Engineer: A phenylalanine on a loop, just beyond a proline-rich stretch, marks this site on an SDR family NAD(P)-dependent oxidoreductase from Nonomuraea.

The target is: MNTDLNGRVVLVTGASTGIGAAIARAYGREGARVAITCRNNPDSAGKVAADAEASGGQAYVVRLDLEDLPTIDRAVAAVAERWGGIDVLVANAVRWGGDGPPDPGIRFEDVPLREWEAMINANLVGTAASVRAVARTAPAVLVDD

The starting 63-residue minibinder is: SRRRFPFRVIVASLDPDGEYGLTLYVEGNKAIFDVFFRGYTFRFELDLDTLKIVRAELIRREN

A model of the two together, with the target as the first chain:
Amino acid sequence: MNTDLNGRVVLVTGASTGIGAAIARAYGREGARVAITCRNNPDSAGKVAADAEASGGQAYVVRLDLEDLPTIDRAVAAVAERWGGIDVLVANAVRWGGDGPPDPGIRFEDVPLREWEAMINANLVGTAASVRAVARTAPAVLVDD
Amino acid sequence: SRRRFPFRVIVASLDPDGEYGLTLYVEGNKAIFDVFFRGYTFRFELDLDTLKIVRAELIRREN
Repeated sequence: MNTDLNGRVVLVTGASTGIGAAIARAYGREGARVAITCRNNPDSAGKVAADAEASGGQAYVVRLDLEDLPTIDRAVAAVAERWGGIDVLVANAVRWGGDGPPDPGIRFEDVPLREWEAMINANLVGTAASVRAVARTAPAVLVDD
Repeated sequence: SRRRFPFRVIVASLDPDGEYGLTLYVEGNKAIFDVFFRGYTFRFELDLDTLKIVRAELIRREN
């Protein structure tokens, strides 16, 4: 049990279902203030939020779409405004382009370029944008080489 | 210069026992991802100011 998280602000992306929801609920049990993001599942995210609050935490549901960079910036800004900052980013959100991950058994070189592009734009660029957005809400800290 | 964040970043694996995975760490002004895909490991380096890939590399093929 990590008591360091009581009162801390934790942003969990992709937290309306699955592993993300479990992580959000666990932080709620630790007394954290948990921002729960979803892309298109606000009812599910609301249920996770209710569970986190019933456990003694605080919760806030916000939309974040890894494929829509403005939603990332807006979500992070809203959380930081609500609770004064973000102490932990749990980068859990994931998006597969089209109908999900490539078929089982397909070789890397046979995955269509469009599917790689969709994966990169959502999972790599979107996650990096999430990190950057949170970093921008913090005081500037520079460390010498 | 090395940039330090006053917040922690945790990346949850997509499927630790499955076909796909993603890890992330930040070094300086770059987000460094290792993408695990069906026995392949690829490393991508993204610049955090531009959000563009500045390096992509096949690290491992286990087949």

Analyst: Every structure and binding outcome here is computed rather than measured. In the starting model, the binder's second strand pairs with target Asp87 to Ala91, while its fourth and fifth strands cover hydrophobic residues including that phenylalanine, Phe108. Each step is compared with the parent, the best design so far.

Engineer: What happens to binding in the S13Q variant?

Analyst: It likely goes up. In a binder loop, Ser13 has no steady partner. Gln13 lies against target Asn92 and Ala93 and hydrogen-bonds to Thr127 and the Ala93 backbone, presumably thanks to its longer reach. This becomes the parent.

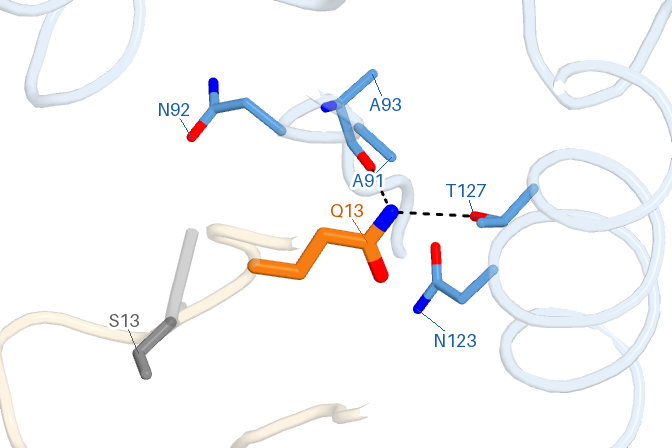
S13Q near target Asn92, Ala93 and Thr127, with the old side chain gray, the new one orange and target residues blue. The close-ups each come from a single predicted structure, whose polar contacts are dashed; the text follows the consensus of the predictions, so the two can differ.

Engineer: Claim: the F42Y variant and the parent bind about equally. True or false?

Analyst: True, as predicted binding goes, so the parent stays. On the fifth strand, Phe42 touches target Phe108 and Trp116. Tyrosine keeps only Phe108, at no evident cost.

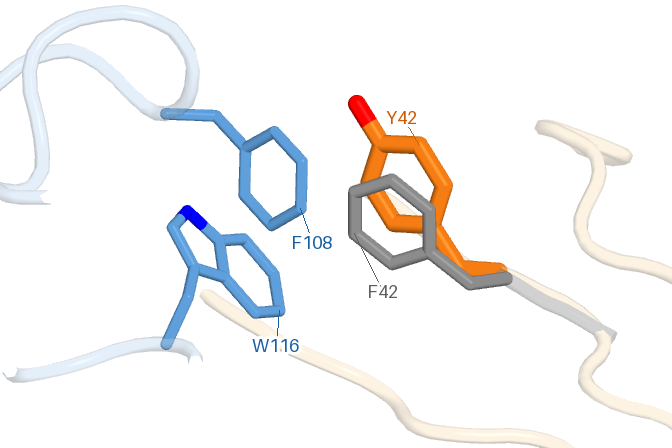
F42Y with target Phe108 and Trp116.

Engineer: Should I10L plus Q13D go into the affinity-maturation round?

Analyst: No; the pair is predicted to undermine binding. Leu10 preserves isoleucine's strand pairing and contacts with target Val88 and Val90. Asp13 loses glutamine's hydrogen bonds and only grazes target Ile19. That makes Q13D the likelier cause, though neither swap is isolated.

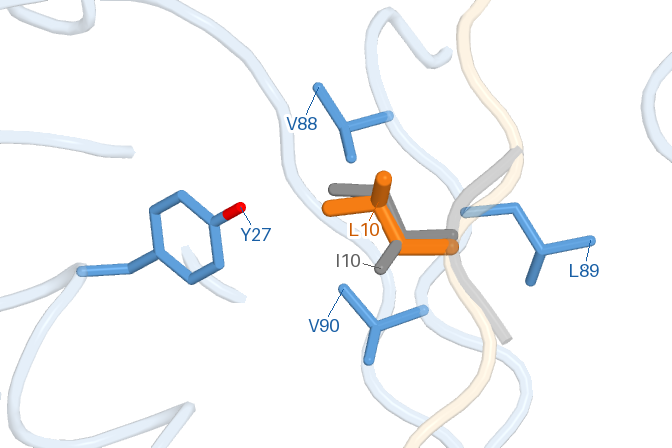
I10L with target Val88, Leu89 and Val90.

Engineer: How does R38Y look for binding?

Analyst: Very promising: predicted binding improves greatly, giving a new parent. The binder's loop residue Arg38 hydrogen-bonds to the target backbone at Pro102, Asp103, Pro104 and Ile106. Tyr38 instead rests against Pro102, Ile106 and Val111, suggesting that this nonpolar patch prefers an aromatic ring.

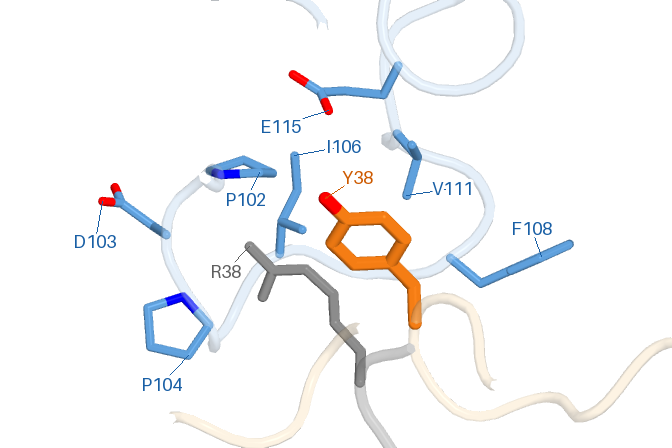
R38Y with target Pro102, Pro104, Ile106 and Val111.

Engineer: What happens to binding with A12L?

Analyst: It likely stays put, and so does the parent. Just past the second strand, leucine keeps alanine's backbone bond to target Ala91 and contact with Asn92, adding Ile23 and Val90. Binder Ile10 loses target Val88, perhaps offsetting the gain.

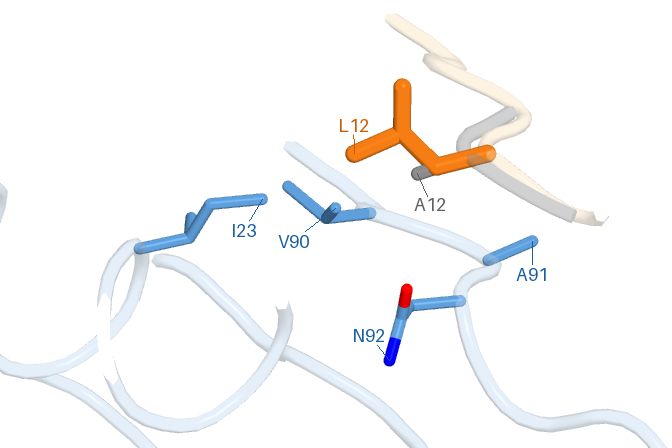
A12L with target Ile23, Val90, Ala91 and Asn92.

Engineer: Claim: the F44Q variant binds about as well as the parent. True or false?

Analyst: False; it is predicted to bind far worse. Phe44, on the fifth strand, covers target Met119 and Leu124. The variant cannot be placed reliably, but a polar amide is plausibly a poor match for those greasy side chains.

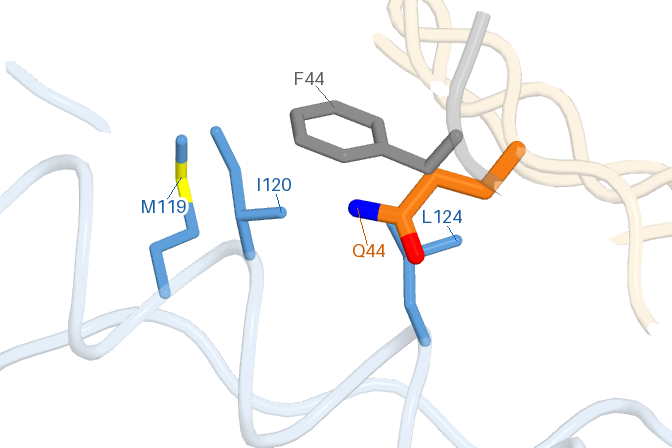
F44Q with target Met119, Ile120 and Leu124.

Engineer: Should R4E with F42Y go forward?

Analyst: No; modelled binding weakens. On the first strand, Glu4 keeps arginine's backbone pairing with target Val141 and contact with Val143. Tyr42 holds target Trp116 but loses Phe108, and binder Gln13 loses its hydrogen bonds. F42Y alone is neutral on an earlier parent, which hints at R4E or the combination.

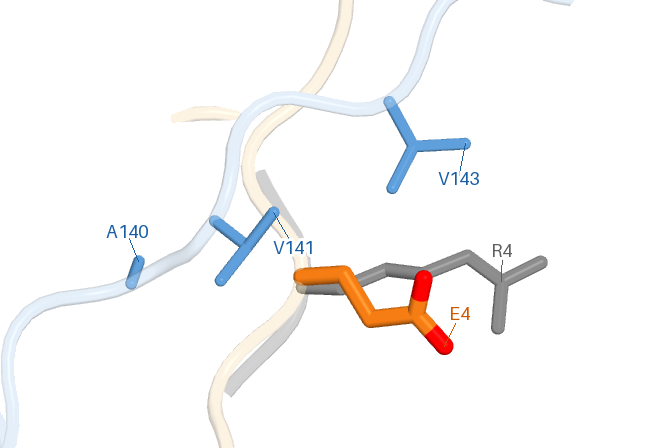
R4E with target Ala140, Val141 and Val143.

Engineer: How do D17E and F44S look together?

Analyst: Very poor; predicted binding deteriorates sharply, with no dependable arrangement of the complex. The parent's loop residue Asp17 only brushes target Pro104, so losing the Phe44 ring from target Met119 and Leu124 is the likelier cause, consistent with F44Q.

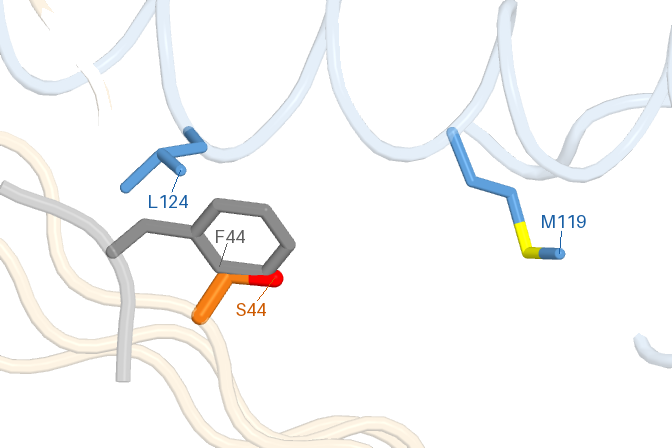
F44S with target Met119 and Leu124.

Engineer: What happens with A12G plus A31K?

Analyst: Binding likely drops steeply. Binder Ala12 pairs with target Ala91, while Ala31, on the fourth strand, skims target Ala128. Glycine might loosen the backbone, or lysine might crowd the helix. Without a trustworthy model of the variant, the cause stays open.

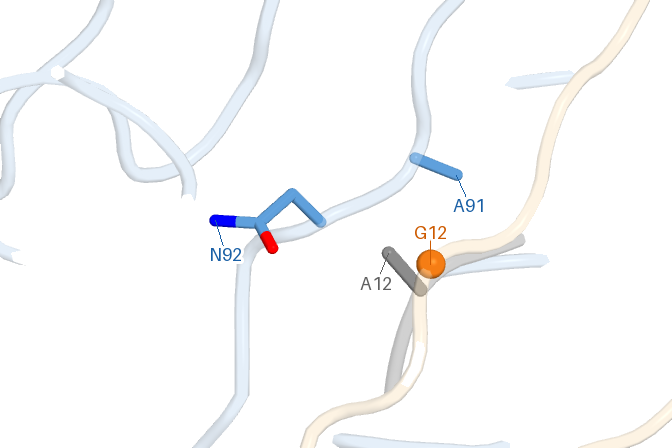
A12G with target Ala91 and Asn92.

Engineer: Claim: R8D with D17N leaves binding about equal. True or false?

Analyst: False; the variant is predicted to bind better and becomes the parent. Binder Asp8 keeps the strand pairing, touches target Val88 and forms a salt bridge with the target's own Arg8, replacing a like charge. Binder Asn17 settles against target Pro104 and hydrogen-bonds to the Pro102 backbone. Either swap, or both, could be responsible.

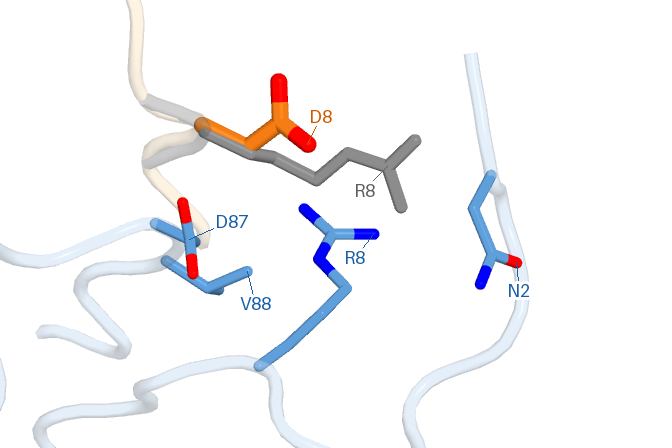
Binder R8D with target Arg8, Asp87 and Val88.

Engineer: Should L46I go into the maturation round?

Analyst: Optional; computed binding seems unaffected, and the parent keeps leucine. At this fifth-strand position, isoleucine retains target Leu124 and Val125 and adds Ala128, while binder Leu48 loses its backbone bond to target Arg132. Either aliphatic shape appears to fit.

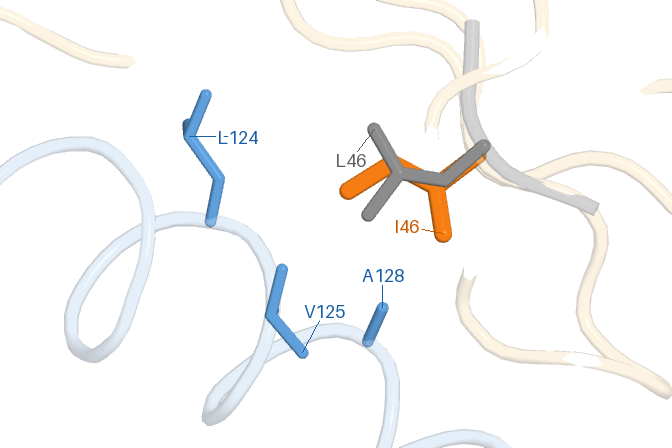
L46I with target Leu124, Val125 and Ala128.

Engineer: How does Q13N look?

Analyst: Poor; predicted binding deteriorates. Asparagine still touches target Asn92 and Val94 but loses the hydrogen bonds to Ala93 and Thr127. The same amide, one carbon shorter, apparently cannot reach them.

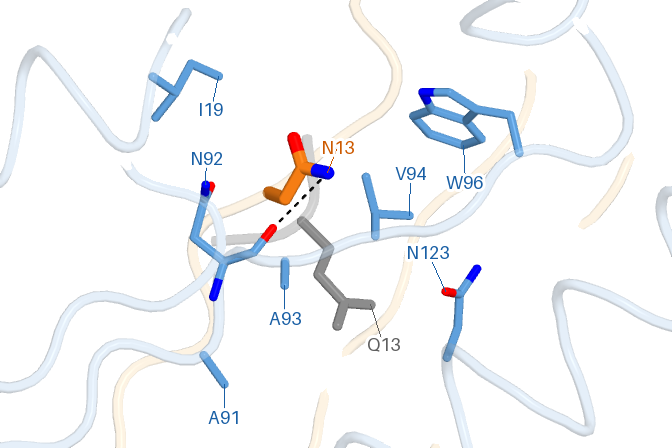
Q13N with target Asn92, Ala93 and Val94.

Engineer: What happens to binding with L14S?

Analyst: It likely holds steady, so the parent stands. The binder's loop residue Leu14 leans on target Ile19, whereas serine only brushes Ile19 and Trp96. That hydrophobic contact seems dispensable.

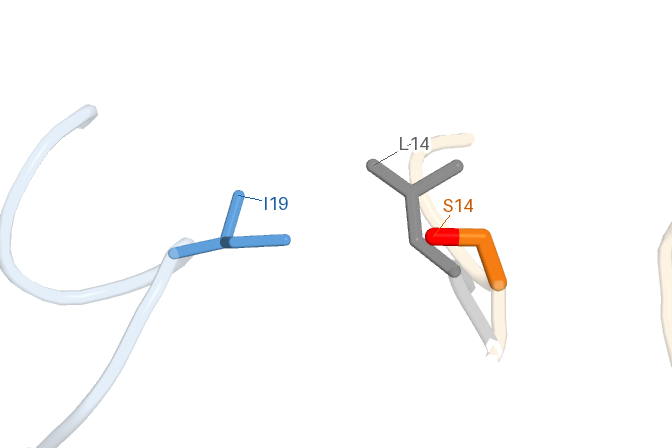
L14S with target Ile19.

Engineer: Claim: A12L on the current parent leaves binding about equal. True or false?

Analyst: True in the prediction, and alanine stays. Leucine again keeps the bond to target Ala91 and reaches Ile23, but it and binder Gln13 both lose target Asn92. There seems to be room for bulk, but no reward.

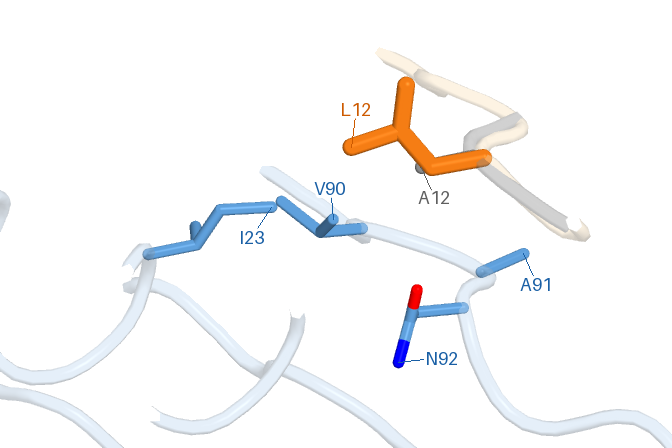
A12L with target Ile23, Val90, Ala91 and Asn92.

Engineer: Should D15L with Y20H go forward?

Analyst: No; together they are expected to weaken binding. In the binder loop, Leu15 loses aspartate's contact with target Pro102. On the third strand, His20 keeps target Trp96 but trades Asn123 for Pro102. Binder Gln13 also loses its bond to target Ala93 and nearby packing. The swaps' effects cannot be separated.

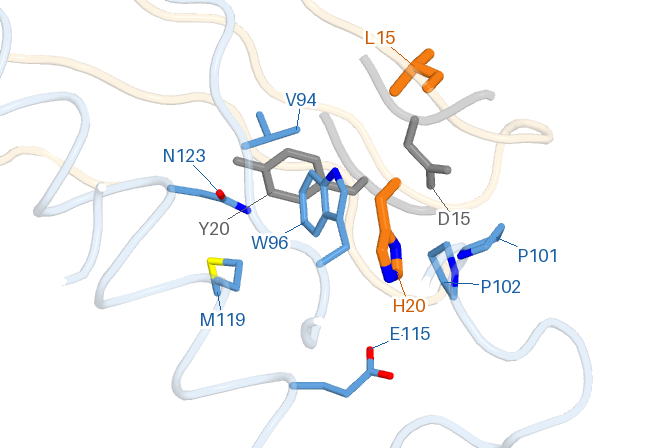
Y20H and D15L with target Trp96, Pro102 and Asn123.

Engineer: How does L51E look for binding?

Analyst: Very poor; modelled binding falls sharply. From a binder loop, Leu51 nestles against target Val125, Ala128, Ala129 and Arg132. Glutamate gains a salt bridge to Arg132 but gives up Val125 and Ala128. The charge pair apparently cannot replace that hydrophobic cover.

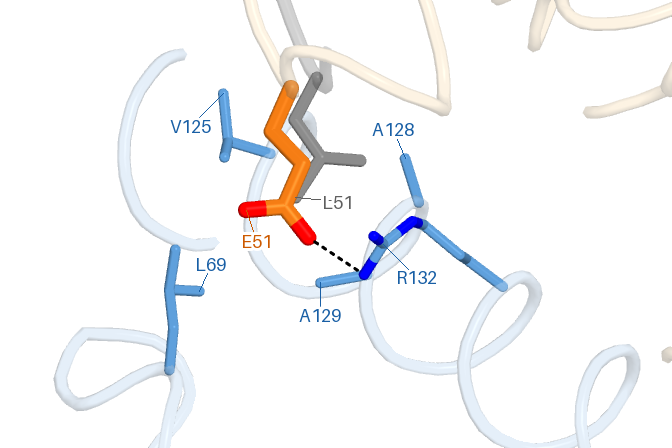
L51E with target Val125, Ala128, Ala129 and Arg132.

Engineer: What happens with V11I?

Analyst: Binding likely stays put, so the swap is left out. On the second strand, Val11 scarcely meets target Ala91, and isoleucine adds only a glancing contact with Thr127.

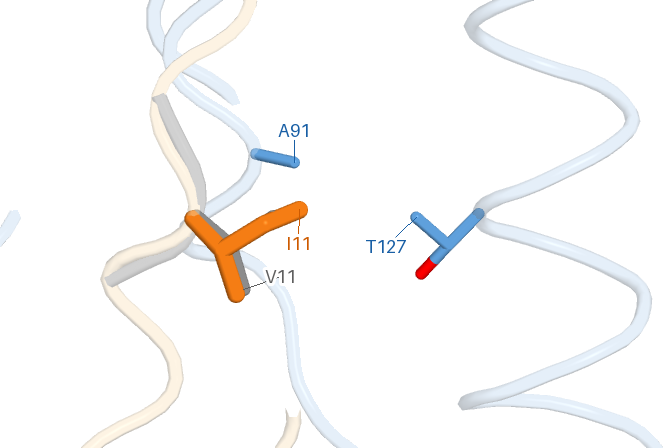
V11I with target Ala91 and Thr127.

Engineer: Which design comes out best?

Analyst: The one carrying S13Q, R38Y, R8D and D17N. It has a confidently modelled interface and is predicted to bind far better than the start.

Its sequence is: SRRRFPFDVIVAQLDPNGEYGLTLYVEGNKAIFDVFFYGYTFRFELDLDTLKIVRAELIRREN

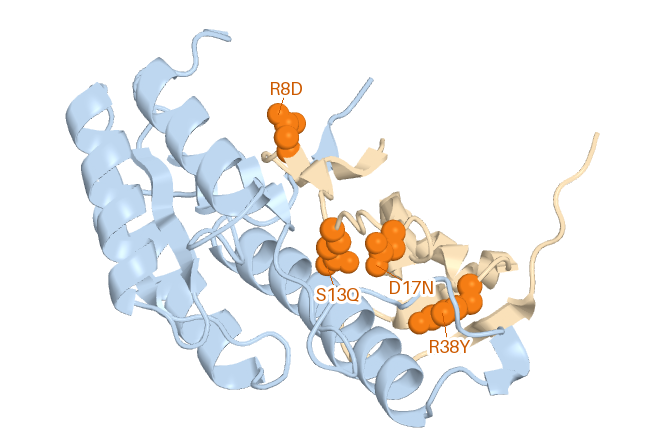
The final complex, with the target pale blue, the binder pale orange and side chains that differ from the start as orange spheres.

Engineer: What does this target want from a binder?

Analyst: The predictions favor backbone pairing from binder positions 8 to 12 along target Asp87 to Ala91, beside hydrophobic cover for the target's helices. That means a ring like binder Phe44 over target Met119 and Leu124, and an aliphatic residue like binder Leu51 over target Val125 and Ala128. They also favor tyrosine at binder position 38 against the proline-rich loop, and glutamine at 13, long enough to hydrogen-bond to target Ala93 and Thr127. Binder Asp8 and Asn17 help as a pair, facing target Arg8 and the Pro102 backbone.

They disfavor polar replacements at binder position 44, an acid at 51 even with a salt bridge, and shorter side chains at 13. The single swaps at 11, 12, 14, 42 and 46 change little, so an added contact alone is no promise of better predicted binding.